# Antibody mutations at the interface with a FeoA-like domain

An arginine in a target loop, held by aspartates and a tyrosine of the starting antibody Fv, was the most distinctive residue of the site. The target was a ferrous iron transporter FeoA-like domain-containing protein from the Terrabacteria group. All structures and effects on binding were computed rather than measured.

Target sequence: MDMTLQDIKPGQVCVITEIRCDNLRKRIIDMGLTTGTTVAVKKLAPLGDPMEIIVRGYLLTLRKTEARHIEVVRKEAGA

Starting Fv: VH: QVQLVQSGAEVKKPGASVKVSCKASGYNFAMFGMHWVRQAPGQGLEWMGYIITDTDLIKYNEKFRGKATMTSDTSASTAYMELSSLRSDDTAVYYCARSGIFFNEFDYWGQGTTVTVSS VL: DIVMTQSPSTLSASVGDRVTITCKASQDIEDYLAWYQQKPGKAPKLLISDASTLQSGVPSRFSGSGSGTEFTLTISSLQPDDFATYFCQQAMETPPTFGQGTKLEIK

A model of the two together, with the target as the first chain:
Amino acid sequence: MDMTLQDIKPGQVCVITEIRCDNLRKRIIDMGLTTGTTVAVKKLAPLGDPMEIIVRGYLLTLRKTEARHIEVVRKEAGA
Amino acid sequence: QVQLVQSGAEVKKPGASVKVSCKASGYNFAMFGMHWVRQAPGQGLEWMGYIITDTDLIKYNEKFRGKATMTSDTSASTAYMELSSLRSDDTAVYYCARSGIFFNEFDYWGQGTTVTVSS
Amino acid sequence: DIVMTQSPSTLSASVGDRVTITCKASQDIEDYLAWYQQKPGKAPKLLISDASTLQSGVPSRFSGSGSGTEFTLTISSLQPDDFATYFCQQAMETPPTFGQGTKLEIK
Repeated sequence: MDMTLQDIKPGQVCVITEIRCDNLRKRIIDMGLTTGTTVAVKKLAPLGDPMEIIVRGYLLTLRKTEARHIEVVRKEAGA
Repeated sequence: QVQLVQSGAEVKKPGASVKVSCKASGYNFAMFGMHWVRQAPGQGLEWMGYIITDTDLIKYNEKFRGKATMTSDTSASTAYMELSSLRSDDTAVYYCARSGIFFNEFDYWGQGTTVTVSS
Repeated sequence: DIVMTQSPSTLSASVGDRVTITCKASQDIEDYLAWYQQKPGKAPKLLISDASTLQSGVPSRFSGSGSGTEFTLTISSLQPDDFATYFCQQAMETPPTFGQGTKLEIK
């Protein structure tokens, strides 16, 4: 029941703690989505898929099927 | 509108180096990755690598490691690719291509830079 | 590396024909597949994302389908502007890899 990137709402920021899949792991790492990386969710398309994120200063879209495999902790303002 | 303009054609001898430039306009250069793709005469397309312009994130196709060096100048909105120790089989058209917000898909391409290596 | 095998290599067709180009991946790439059109002397243009999603400004006579390892690009009624070379490309992982292309020629 860990929080995943799929659960993060627009305007929130989180930190990646774990990537929990084998089949998409290489793709997620290729995108720069590694443990300890800060991710900001910018906006969601209708139905929450895909989501637009900012990571390492650049923009990506992320599918629900990718985001649900990325464990995160939400980052409080000023944290 | 988004535009990628590459430097002009180059004719080189074996053993030389060449540096191809790709100047971007119409978008925030710092927020998108830049990829390089080559096309040898009459051949298909071959991905060479990418550079994320505001990070140290650079990834090469292993085939081109040691051959290609990718850099960028964010203040000039320009990406560069240098090819070293040129050989005749390096003769190709070299494209810069932007990865849009869909990773590993190339929504805008430069016009291509022809590099010809002949003795 | 994921190998993309495209067929046919060359296809001759007439204006108004329905044509289909196939692309096979050496492993499951889900629907992480793009199609590009390239005219002589020009850079490729992205036509289709995610196996089936048309890019803005692409005519509706183009369609893409498939998932897993087999994919098709269909042009329902060829127009003069459609004679070009077409490439599929897996976008699932690095290195992104392209099919060898299909040259669509006027009969």

Numbering is sequential along each chain. Antibody residues are marked VH or VL, and unmarked residues belong to the target. Besides that arginine, Arg63, the site included a helix bearing Lys26, Arg27, Asp30 and Met31, and a strand spanning Tyr58 to Thr61.

## VH phenylalanine 102 to glutamine and VL glutamate 30 to glutamine

Predicted affinity rose with these mutations, and the design became the running best. VH Gln102 hydrogen-bonded to Thr61, against which the phenylalanine had rested. VL Gln30 lost the glutamate's hydrogen bond to Asn23 and only grazed Asn23 and Leu24. An amide may suit the threonine hydroxyl, but neither mutation was tested alone.

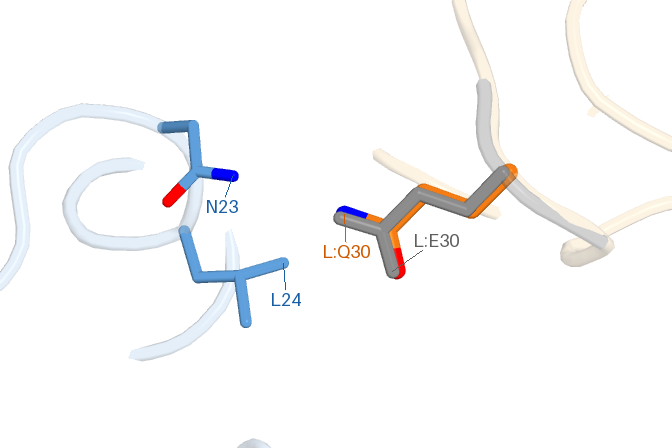
VL glutamate 30 to glutamine, with the old side chain gray, the new one orange, and target Asn23 and Leu24 blue. Here and below, any dashes link polar atoms that lie close in one sampled model; some don't hold up in repeat predictions, and the text doesn't count them.

## VH phenylalanine 103 to arginine

Arginine was computed to be highly unfavorable. VH Phe103 had lain against Asp30 and Met31, whereas the mutant could not be placed reliably on the target. Despite the nearby aspartate, a positive charge apparently could not substitute for the ring's packing.

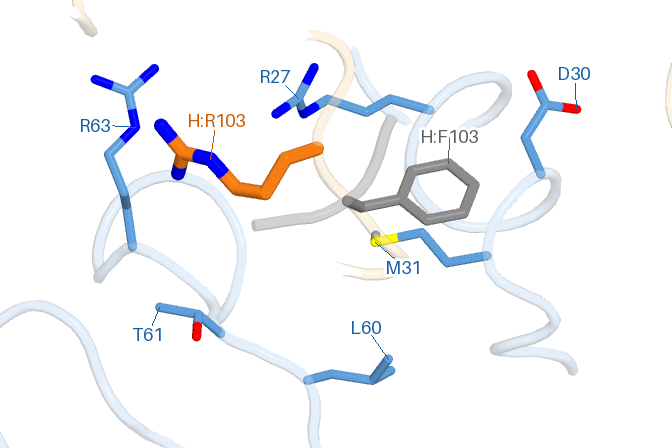
VH phenylalanine 103 to arginine among target residues including Asp30, Met31 and Leu60.

## VL threonine 94 to aspartate

With aspartate here, predicted affinity fell sharply. VL Thr94 had hydrogen-bonded to Lys26 and Asp30 through both backbone and side chain. No dependable complex emerged for the mutant, plausibly because its carboxylate would repel Asp30.

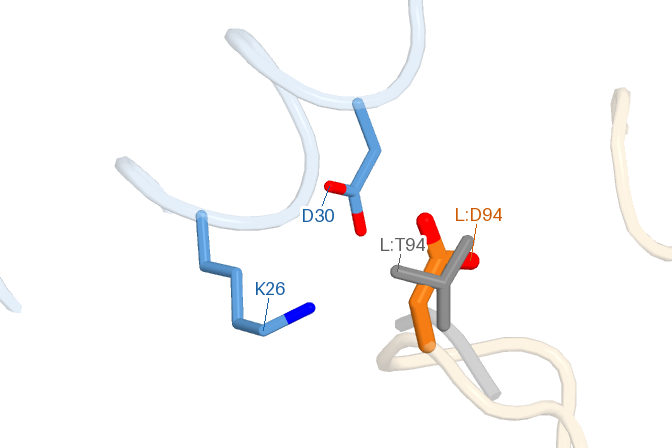
VL threonine 94 to aspartate, overlaid on the earlier pose beside target Lys26 and Asp30.

## VH threonine 55 to phenylalanine

This mutation caused a large fall in predicted affinity. VH Thr55 had rested against Arg56 in a target loop, and with phenylalanine the binding mode became uncertain. A small polar side chain may suit this loop better than a bulky ring.

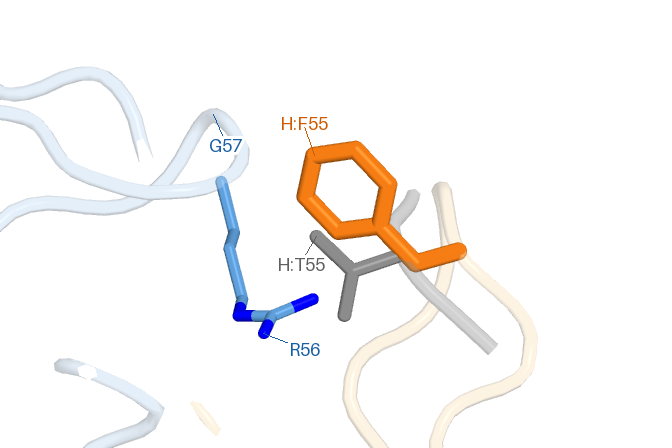
VH threonine 55 to phenylalanine, overlaid on the earlier pose near target Arg56 and Gly57.

## VH aspartate 54 to leucine and VH threonine 55 to phenylalanine

Together, these mutations were computed to be unfavorable. VH Asp54 had made no persistent contact, and leucine merely brushed Gly57. VH Phe55 lay against both Arg56 and Gly57, so the ring could be accommodated. The loss was smaller than with phenylalanine alone, for reasons the contacts did not reveal.

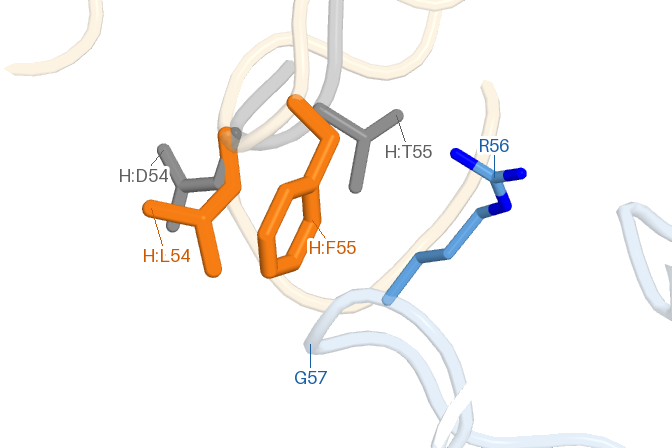
VH aspartate 54 to leucine and threonine 55 to phenylalanine, with target Arg56 and Gly57.

## VL tyrosine 32 to glutamate

Predicted affinity fell steeply with glutamate. VL Tyr32 had packed against Leu24, Arg27, Arg63 and Glu66 while hydrogen-bonding to Glu66. The mutant had no trustworthy placement. Losing the ring and bringing an acid near Glu66 probably outweighed any attraction to the arginines.

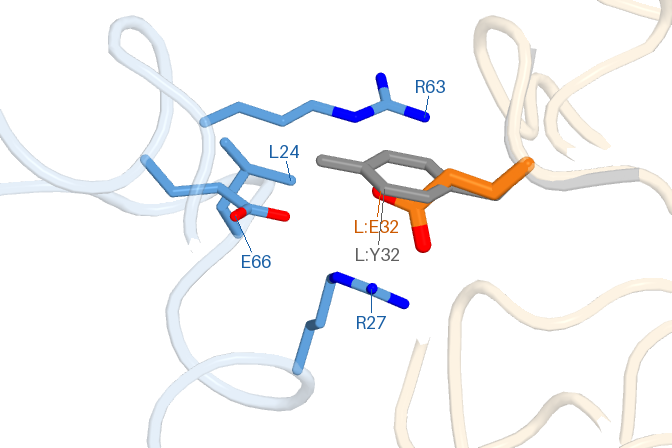
VL tyrosine 32 to glutamate, overlaid on the earlier pose with target Leu24, Arg27, Arg63 and Glu66.

## VL glutamine 30 to glutamate and VL aspartate 31 to glutamate

The paired glutamates were computed to be unfavorable. VL Glu30 regained the hydrogen bond to Asn23, but VL Glu31 scarcely contacted Arg63, with which the aspartate had formed a salt bridge. The longer acid may have fitted poorly, although its effect could not be separated from the reversion at VL position 30.

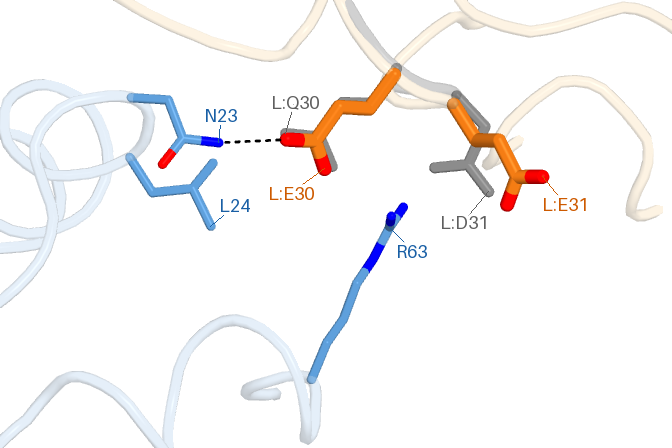
VL glutamine 30 and aspartate 31, each to glutamate, with target Asn23, Leu24 and Arg63.

## VH tyrosine 50 to histidine

With histidine, predicted affinity rose, and this design became the running best. VH Tyr50 had hydrogen-bonded to the backbone of Asp30, whereas histidine made no lasting target contact. VL Thr94 also lost its side-chain hydrogen bonds to Lys26 and Asp30, keeping those from its backbone. These losses did not explain the gain.

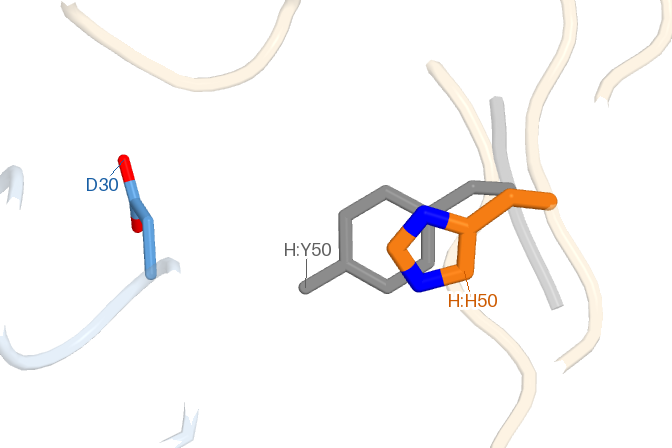
VH tyrosine 50 to histidine beside target Asp30.

## VH phenylalanine 103 to leucine

Leucine was computed to be strongly unfavorable. In the running best, VH Phe103 spanned Asp30 and Met31 on the helix and Leu60 on the strand. Leucine contacted Arg27, Asp30 and Met31 but not Leu60, suggesting that hydrophobicity was insufficient without the ring's shape and reach.

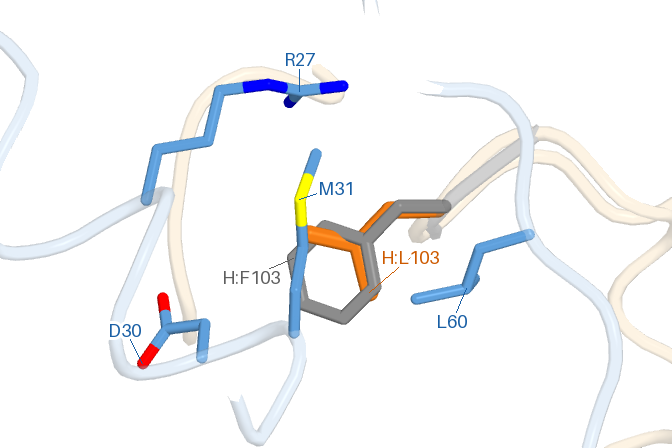
VH phenylalanine 103 to leucine, with target Arg27, Asp30, Met31 and Leu60.

## VH phenylalanine 103 to asparagine

Asparagine made predicted affinity fall far below that of the running best. The resulting complex was too uncertain to interpret, but a short polar amide was probably a poor replacement for a ring covering Asp30, Met31 and Leu60.

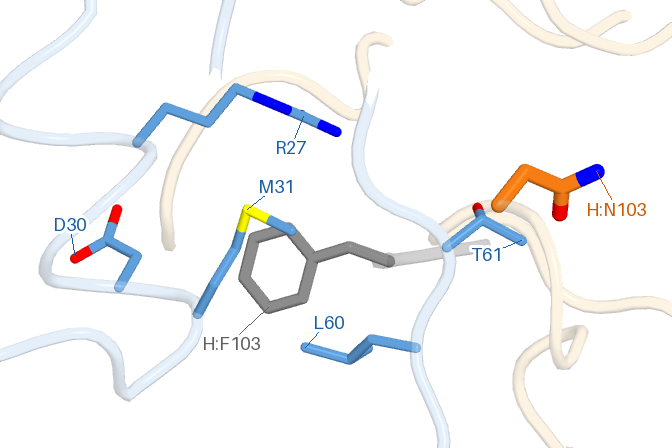
VH phenylalanine 103 to asparagine, overlaid on the earlier pose near target Asp30, Met31 and Leu60.

## VL tyrosine 32 to glutamate and VL threonine 94 to aspartate

The combination was computed to be very unfavorable, as each mutation had been alone. VL Tyr32 had engaged Arg27, Arg63 and Glu66, and VL Thr94 had held Lys26 and Asp30. No reliable arrangement was found, consistent with lost aromatic packing and new acids facing target acids.

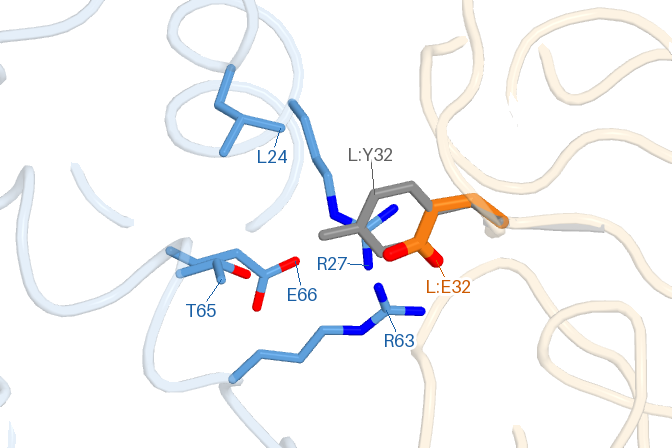
VL tyrosine 32 to glutamate, overlaid on the earlier pose near target Arg27, Arg63 and Glu66.

## VH isoleucine 101 to valine

Valine left predicted affinity essentially unchanged and was not retained. Like isoleucine, it packed along Leu59, Leu60 and Thr61 and hydrogen-bonded to Thr61 through its backbone. Either branched side chain appeared able to support this pairing with the strand.

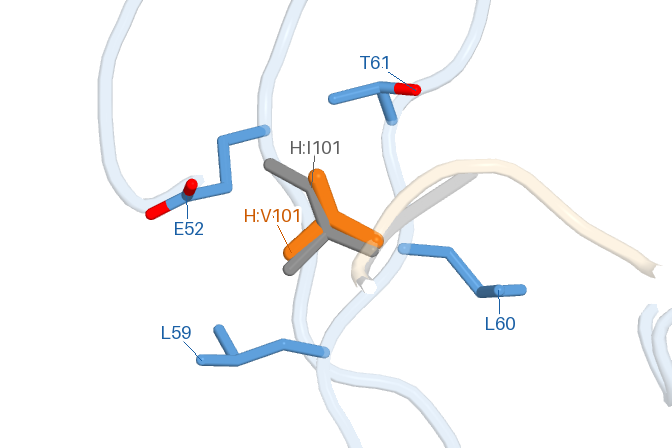
VH isoleucine 101 to valine, with target Glu52, Leu59, Leu60 and Thr61.

## VL glutamine 30 to isoleucine and VL aspartate 31 to glutamine

These mutations were computed to be about neutral, and the running best stood. VL Ile30 turned a glancing contact with Leu24 into packing, while VL Gln31 lay against Arg63 without the former salt bridge. Either that bridge was dispensable or the new hydrophobic contact offset its loss.

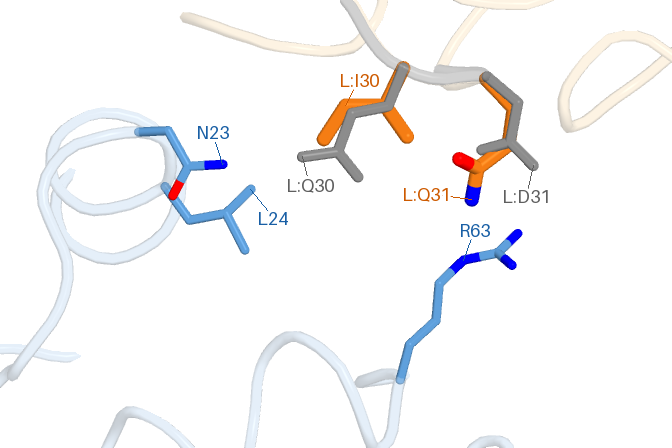
VL glutamine 30 to isoleucine and aspartate 31 to glutamine, with target Asn23, Leu24 and Arg63.

## VH isoleucine 52 to phenylalanine

Predicted affinity held roughly steady with phenylalanine, which was not carried forward. Both side chains rested against Tyr58, suggesting tolerance for hydrophobic groups of different sizes. Elsewhere, VH Lys59 came close to the similarly charged Lys26, which might have masked a gain.

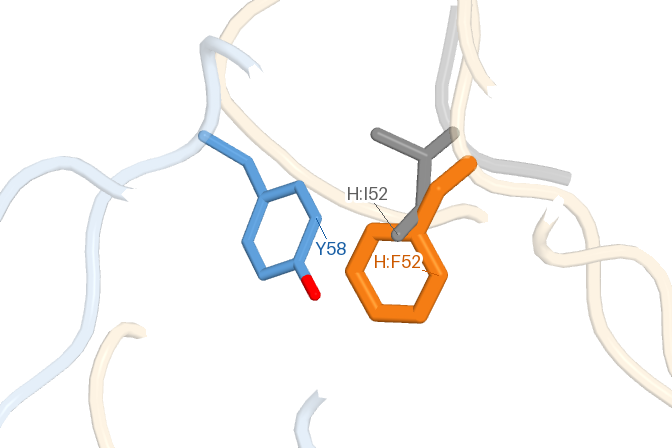
VH isoleucine 52 to phenylalanine beside target Tyr58.

## VH phenylalanine 103 to leucine and VL threonine 94 to aspartate

Predicted affinity fell greatly for this pair. VH Leu103 kept contact with Asp30 and Met31 but again missed Leu60. VL Asp94 retained packing and a backbone hydrogen bond with Asp30, lost the bond to Lys26, and placed its negative charge near that of Asp30. This supported the repulsion inferred earlier.

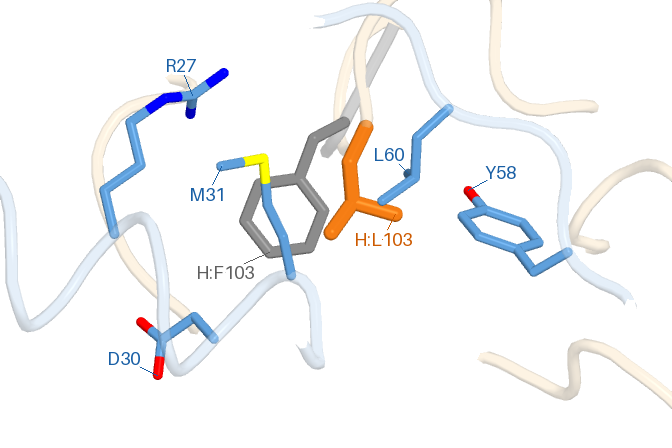
VH phenylalanine 103 to leucine, with target Arg27, Asp30, Met31, Tyr58 and Leu60.

## VH alanine 30 to threonine

Threonine made no appreciable difference to predicted affinity and was not kept. Both residues only skimmed Gly57, so this position probably contributed little to the interface.

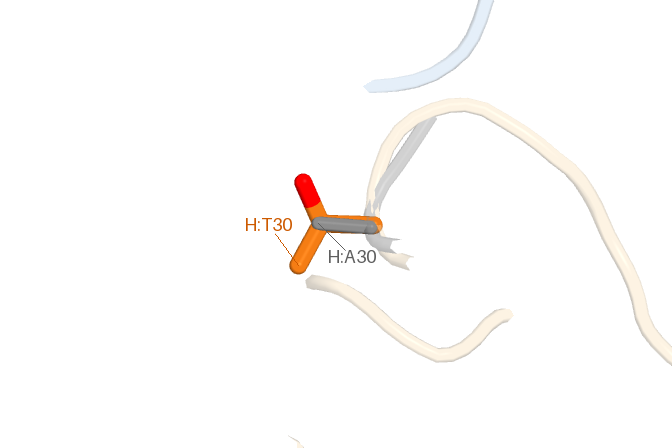
VH alanine 30 to threonine, with no target residue close enough to be drawn.

## The final design and the target's preferences

The best design overall combined VH tyrosine 50 to histidine, VH phenylalanine 102 to glutamine and VL glutamate 30 to glutamine. Its predicted affinity exceeded that of the starting Fv, and its interface was modelled with confidence.

Final Fv: VH: QVQLVQSGAEVKKPGASVKVSCKASGYNFAMFGMHWVRQAPGQGLEWMGHIITDTDLIKYNEKFRGKATMTSDTSASTAYMELSSLRSDDTAVYYCARSGIQFNEFDYWGQGTTVTVSS VL: DIVMTQSPSTLSASVGDRVTITCKASQDIQDYLAWYQQKPGKAPKLLISDASTLQSGVPSRFSGSGSGTEFTLTISSLQPDDFATYFCQQAMETPPTFGQGTKLEIK

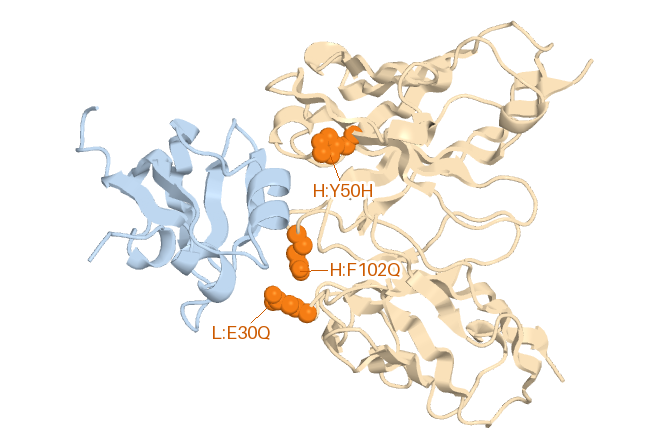
The final complex, with the target pale blue, the antibody pale orange and the mutated side chains as orange spheres.

The predictions favored aromatic residues at the center of the interface: VH Phe103 across Asp30, Met31 and Leu60, and VL Tyr32 against Arg27, Arg63 and Glu66. Along the strand, VH Met31 and VH Ile101 combined hydrophobic packing with backbone hydrogen bonds, supported by VH Phe32 and VH Ile52. Valine was tolerated at VH position 101, as was phenylalanine at VH position 52.

The backbones of VL Ala91, VL Met92 and VL Thr94 held the helix. VL Asp31 and VL Asp50 paired with Arg63, although the former could become glutamine alongside VL Ile30. The predictions also favored histidine over tyrosine at VH position 50 and, jointly, glutamines at VH position 102 and VL position 30.

They argued against leucine, asparagine or arginine at VH position 103, phenylalanine at VH position 55, and paired glutamates at VL positions 30 and 31. They also strongly disfavored acids at VL positions 32 and 94, where the target already presented Glu66 and Asp30.